Q: The target is a thioesterase domain-containing protein from Bacillota.

Target sequence: MDAHWLEYIRRKFTDTPFFRFLGTTVVDLTVGGAVLSLPVTGDLLNTYGTCHGGVLAALADMSMGIALRTLKVRVVTVELAVNYLQPVFPGTTLAASGRAVYQGHRLIMAETEIKCAGDLVAKGKGTFIVTGPDSEEPDRGPGAPGEHDAEQNSSSTRNPGA

Starting minibinder: MSAAEKVKKNLPKIIEKLLKLAGGSGVKSAIVIREGLNGEGEYVWMIMVEDDDDKPFAFLIIVDKKDEAKAVFADKDGKVVTVDIPL

The two are predicted to dock like this:
């Protein structure tokens, strides 16, 4: 049961536009946990030539959010906080380990640690609101919107979740 | 002598060469913000450089477990490149 849901979550996020844009991959999923990987390419650098803090924040949010999706809930981020502990150099690979740390009825809190070559480079925490239960959706193929109801139109229509 | 010891002895010249490859004008200042083993057991230098035009650059030097030295940085076009450091 859990193994099937975790595989569904992995497939659901592996090919989303934002994952592709950042170059993020899902490394591991557990119930209440997620490990993501992100190579630091030249497009992700700040003006000092190190990894942009916004990239680390996005990775922190994604690692926590996906960890929560393994709990069969839909969530939205209410608060994200990130502590940047070390600069991250280009050509390295980030690993973010997100986990649920408190699950209430409407609120879930999560934490994440981001490492580079085994060294801790950032820590994050977040508060999330449960917006409803989650279940498997029919496979809609690449580029399907996924924030709400199933979308059946394959022509050049806009994504509903924008 | 290990690659890490060779890099350490030649570090100023290595930084000058890396800065030219990255498109910098000349070394105004260079700070090693970290030197030592990373969490995977590779010996690294993390170096911030300011060139004569006050442009900042970031260089990562790695000596891997095969005792081979490489540098990683963004080139003048913003592409991340890896170059071997001949020792």
């Amino acid at each position: 049961m859990d193994a099937h849901w975790l595989e569904y979550i992995r497939r659901k996020f592996t090919d989303t536009p934002f994952f592709r844009f950042l170059g993020t991959t899902v490394v591991d999923l557990t119930v209440g946990g997620a490990v993501l990987s992100l190579p630091v390419t030249g497009d992700l650098l700040n003006t000092y030539g190190t990894c942009h803090g916004g990239v680390l924040a996005a990775l922190a949010d994604m690692s926590m959010g996906i960890a929560l999706r393994t709990l069969k809930v839909r969530v939205v981020t209410v608060e994200l906080a990130v502590n940047y502990l070390q600069p991250v150099f280009p050509g390295t690979t980030l690993a973010a380990s997100g986990r649920a740390v408190y699950q209430g009825h409407r609120l879930i809190m999560a934490e994440t640690e981001i490492k580079c070559a085994g060294d801790l480079v950032a820590k994050g925490k977040g508060t999330f609101i449960v917006t409803g239960p989650d279940s498997e959706e029919p496979d809609r193929g690449p580029g399907a919107p996924g924030e709400h109801d199933a979308e059946q139109n394959s022509s050049s229509t806009r994504n509903p979740g924008a | 002598m290990s690659a890490a010891e060779k890099v350490k002895k030649n570090l100023p010249k290595i930084i000058e060469k890396l800065l030219k490859l990255a498109g910098g004008s000349g070394v105004k200042s260079a700070i090693v913000i970290r030197e030592g083993l990373n969490g995977e057991g590779e010996y690294v230098w993390m170096i911030m450089v300011e060139d004569d035009d006050d442009k900042p650059f970031a260089f990562l030097i790695i000596v891997d477990k095969k005792d081979e030295a490489k540098a990683v940085f963004a080139d003048k076009d913003g592409k991340v490149v890896t170059v071997d450091i001949p020792l």

A: All structures and binding effects described here are computed predictions, not measurements.

Q: What does the binder swap M46F do in the first round?

A: It is predicted to diminish binding sharply. Binder Met46, on the second strand, lies against target Phe89, but with phenylalanine there the complex cannot be modelled reliably. A rigid ring may not fit where a flexible chain does.

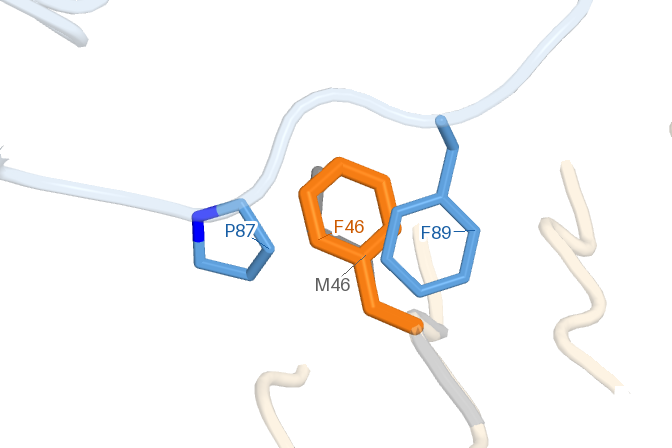
M46F is overlaid on the earlier pose near target Pro87 and Phe89, with the old side chain gray, the new one orange and target residues blue. The close-ups each come from a single predicted structure, whose polar contacts are dashed; some don't hold up in repeat predictions, and the text doesn't count them.

Q: How about N38E, M46Q and L60F together?

A: Predicted binding is greatly reduced. In the parent sequence, Asn38 meets target Ala117, while Met46 and Leu60 meet target Phe89. The variant has no dependable placement, and this round cannot separate the three swaps.

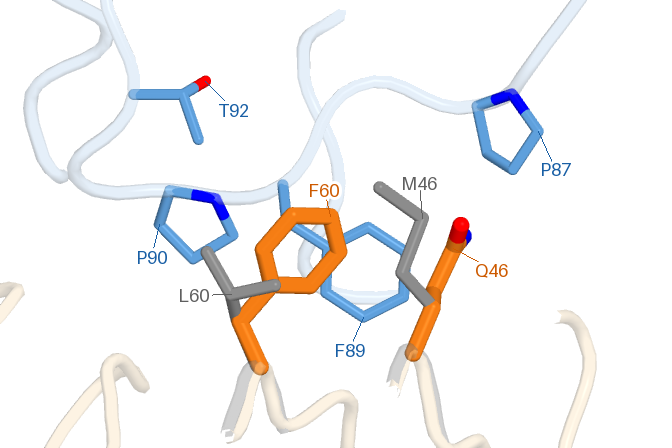
L60F and M46Q are overlaid on the earlier pose near target Pro87, Phe89, Pro90 and Thr92.

Q: And I33N with I47K and A74R?

A: The variant ranks far lower. Binder Ile33 covers target Pro87 and Phe89, Ile47 grazes Phe89, and Ala74 grazes target Leu45 and Pro90. Polar or charged replacements may suit these nonpolar surfaces poorly, but no convincing complex emerges and no single swap can be blamed.

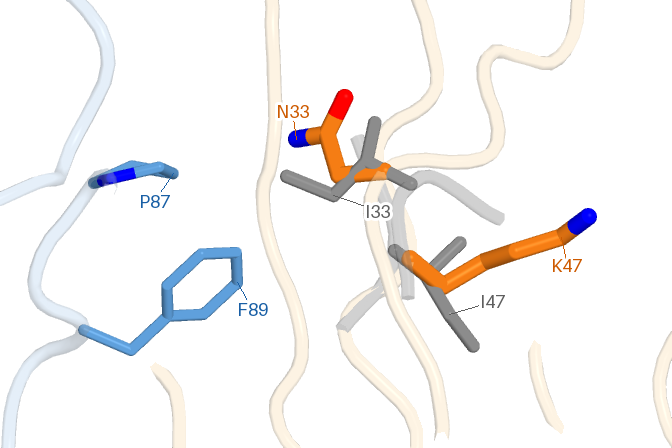
I33N and I47K are overlaid on the earlier pose beside target Pro87 and Phe89.

Q: What happens with V80L?

A: The predicted effect is strongly negative. Binder Val80, on the fifth strand, rests against target Thr41 and Pro90. Leucine leaves the docking uncertain, perhaps because the site favors a compact side chain.

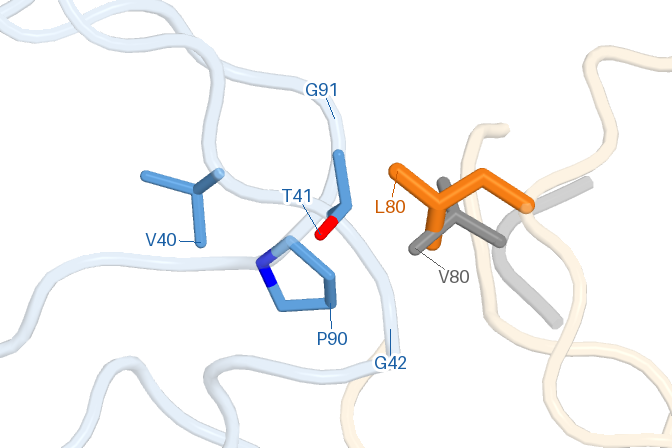
V80L is shown with target Val40, Thr41, Gly42, Pro90 and Gly91.

Q: What about P56N?

A: It is predicted to boost binding. Binder Pro56, on the third strand, contacts target Tyr48. Asparagine keeps that contact and adds a hydrogen bond to the backbone of target Thr47, which proline's side chain cannot make. That bond plausibly explains the gain, and Asn56 joins the parent sequence.

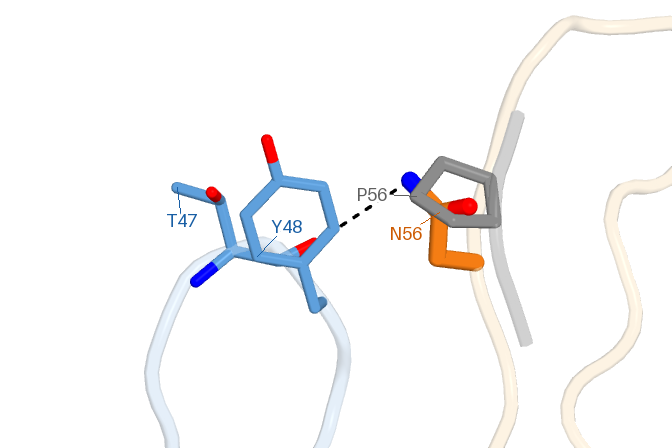
P56N is shown beside target Thr47 and Tyr48.

Q: How does M48L compare with that parent?

A: Predicted binding is essentially unchanged. Binder Met48 now reaches target Tyr48, Thr50 and Phe89, whereas leucine retains only Phe89, so the other two contacts seem dispensable. Methionine stays.

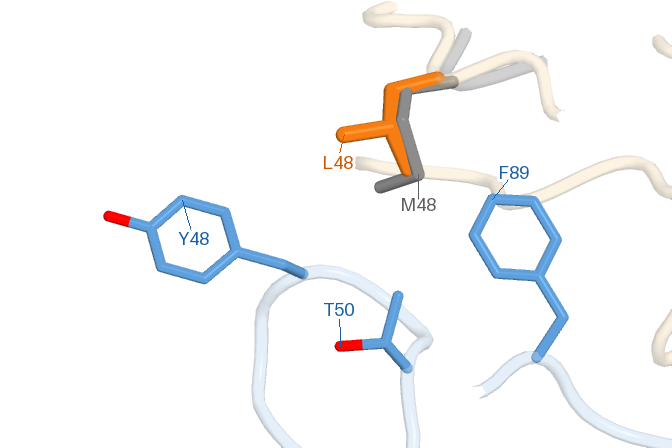
M48L is shown with target Tyr48, Thr50 and Phe89.

Q: What comes of combining I33W, G39N and V80M?

A: The combination is computed to be unfavorable. Binder Trp33 still covers target Pro87 and Phe89. Met80 keeps target Thr41 and Pro90 but loses Gly91, which binder Leu60 picks up.

In the binder's loop, Gly39 makes backbone hydrogen bonds to target Ala117 and Asp119, while Asn39 bonds only to the Ala117 backbone. Binder Asn38 and Glu40 also lose their hold on Ala117. The loosened loop could explain the drop, though no swap is isolated.

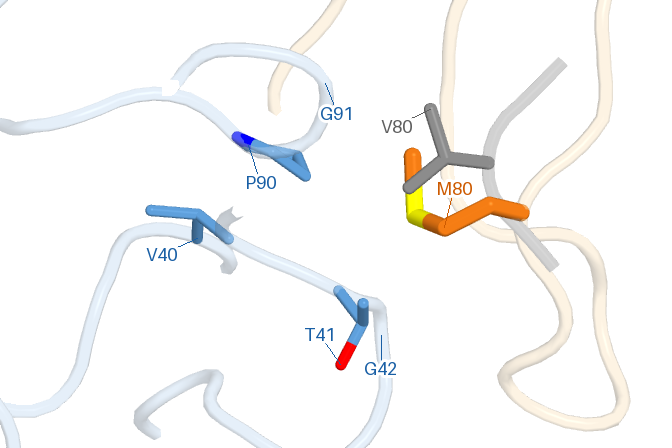
V80M is shown with target Val40, Thr41, Gly42, Pro90 and Gly91.

Q: What does L60V do?

A: Predicted binding is severely reduced. Binder Leu60 only brushes target Phe89 and Thr92 in this parent, yet valine gives no trustworthy complex. Such light contacts do not explain the size of the loss.

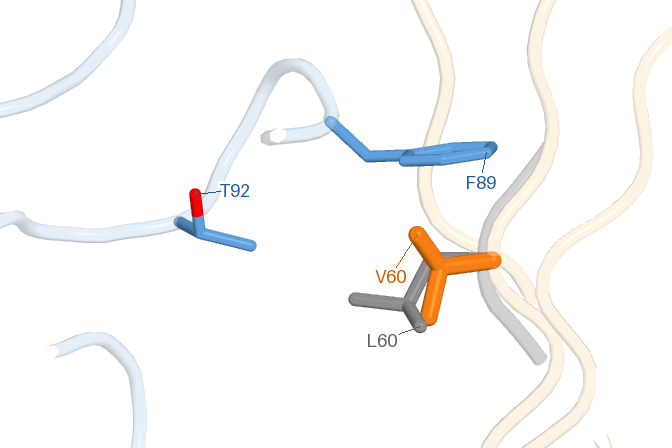
L60V is shown near target Phe89 and Thr92.

Q: And I33F?

A: The predicted effect is about neutral. Binder Ile33, on the first strand, touches target Pro87 and Phe89, while phenylalanine touches only Pro87. Binder Met48 also loses target Tyr48 and Thr50. The position apparently tolerates another hydrophobic shape, but isoleucine is retained.

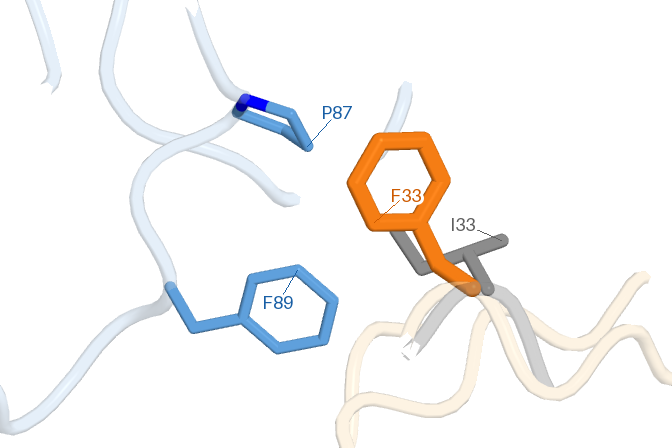
I33F is shown beside target Pro87 and Phe89.

Q: How does G39I fare?

A: It ranks much lower. Binder Gly39 hydrogen-bonds through its backbone to target Ala117 and Asp119, and with isoleucine no clear binding arrangement is found. The loop may need glycine's small size or backbone freedom, which would also fit the bonds lost in the Asn39 variant.

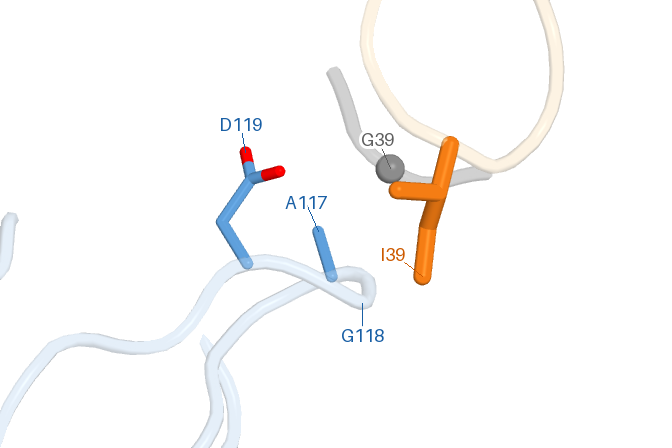
G39I is overlaid on the earlier pose near target Ala117, Gly118 and Asp119.

Q: What about E40L?

A: It is computed to be highly unfavorable. Both glutamate and leucine at this binder loop position lie against target Ala117 and form a backbone-to-backbone hydrogen bond with it. The contacts therefore leave the loss unexplained.

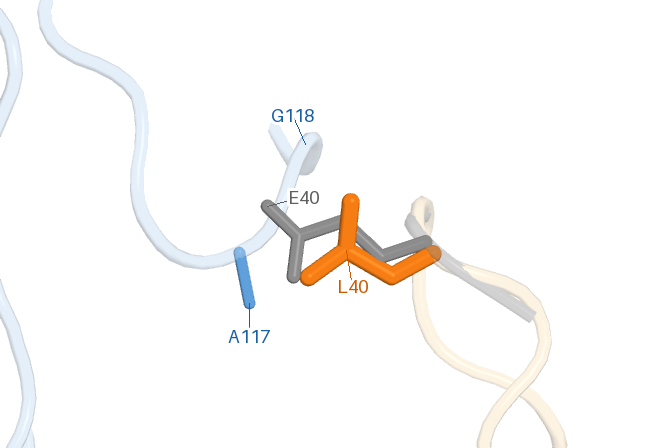
E40L is shown with target Ala117 and Gly118.

Q: What does M46Q do alone?

A: Predicted binding is improved. Glutamine keeps methionine's contact with target Phe89, and binder Ala58 gains one with target Gly49. Both side chains are unbranched near the backbone and flexible, unlike phenylalanine, and glutamine may let the sheet settle closer.

Gln46 is carried forward. This suggests that the second round's loss involved N38E or L60F, although the parent then still had Pro56.

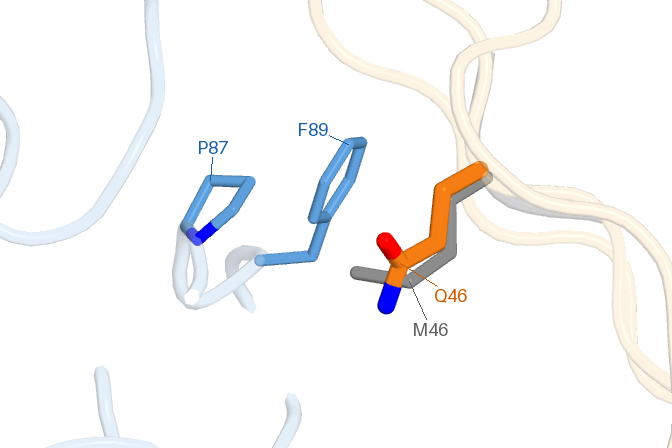
M46Q is shown beside target Pro87 and Phe89.

Q: And V72S?

A: The predicted effect is positive. Binder Val72, on the fourth strand, presses against target Gly91, whereas serine only skims Pro90 and Gly91. Binder Val80 loses its Gly91 contact too. A smaller, polar side chain might relieve crowding, but the contacts alone do not account for the gain. Ser72 enters the parent sequence.

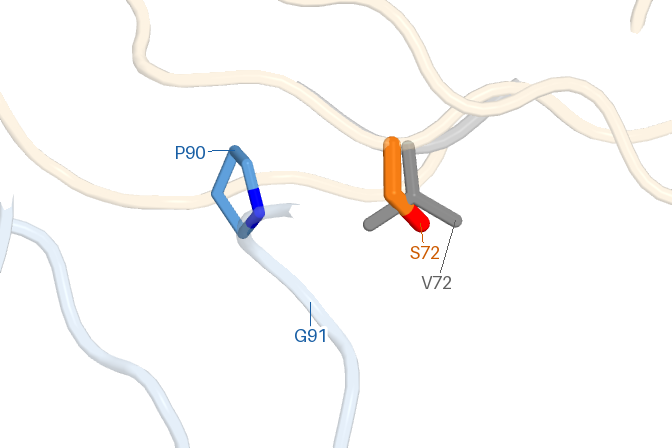
V72S is shown near target Pro90 and Gly91.

Q: What happens with D64N?

A: It ranks about level with the parent. Neither aspartate nor asparagine at this third-strand binder position makes lasting contact with the target, so the charge seems to matter little. Asp64 remains.

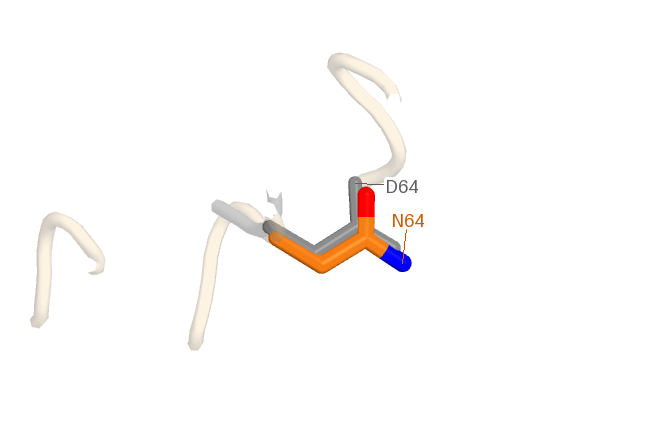
D64N is shown with no target residue close enough to be drawn.

Q: How about R34K, F59L and I62V together?

A: The set is predicted to boost binding. Binder Lys34 keeps the positive charge and preserves arginine's salt bridge to target Asp119. Leu59, like Phe59, only grazes target Phe89, and neither Ile62 nor Val62 steadily meets the target. These contacts reveal no cause for the gain, and no swap can be credited alone. All three are kept.

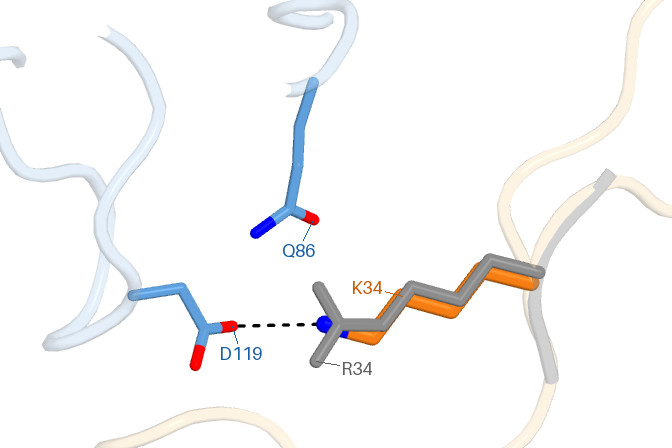
R34K is shown with target Gln86 and Asp119.

Q: What does A74S do?

A: Predicted binding barely moves. At this fourth-strand binder position, alanine and serine both lightly touch target Leu45 and Pro90, so the hydroxyl seems to add nothing. Alanine stays.

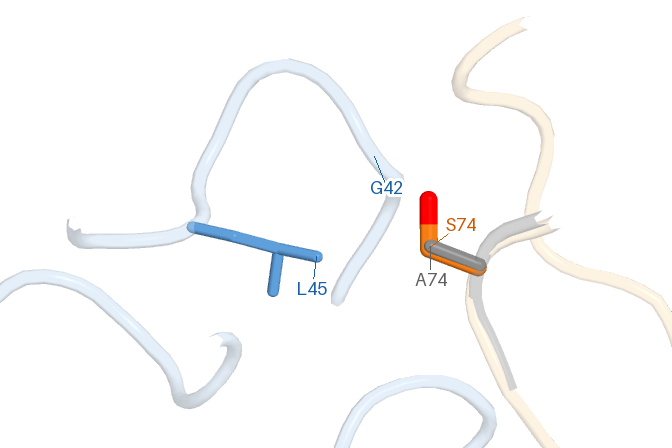
A74S is shown near target Gly42 and Leu45.

Q: Which design is best overall?

A: The one carrying R34K, M46Q, P56N, F59L, I62V and V72S. It ranks far higher than the start, and its interface is predicted with confidence.

Final sequence: MSAAEKVKKNLPKIIEKLLKLAGGSGVKSAIVIKEGLNGEGEYVWQIMVEDDDDKNFALLIVVDKKDEAKASFADKDGKVVTVDIPL

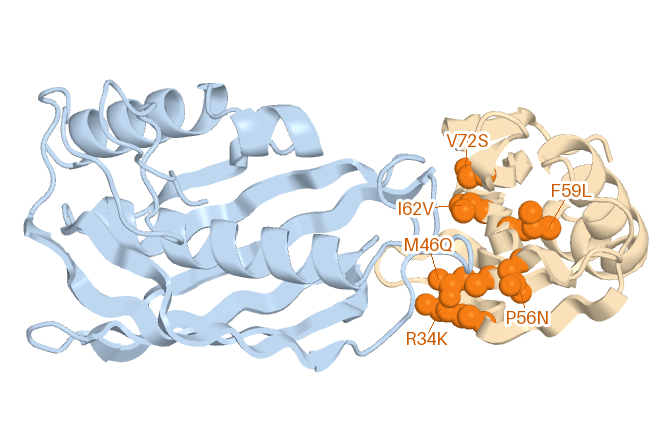
The final complex has the target in pale blue, the binder in pale orange and the side chains that differ from the start as orange spheres.

Q: What does this target want from a binder?

A: The predictions favor a sheet that covers target Phe89 with binder Ile33, Gln46, Met48, Ala58 and Leu60. Position 33 accepts isoleucine or phenylalanine, and 48 accepts methionine or leucine. Position 46 does best with flexible, polar glutamine, and 60 favors leucine.

Nearby, compact binder Val80 suits target Thr41 and Pro90, and small, polar Ser72 is preferred beside target Gly91. Binder Asn56 is favored against target Tyr48, although its hydrogen bond to target Thr47 is not evident in the final model.

At target Ala117 and Asp119, the predictions favor keeping binder Asn38, Gly39 and Glu40, with the backbone hydrogen bonds of the last two, and a positive side chain at 34 for the salt bridge.

The swaps to avoid are M46F, V80L, L60V, G39I and E40L, each predicted to diminish binding sharply by itself, even where the chemical change looks modest.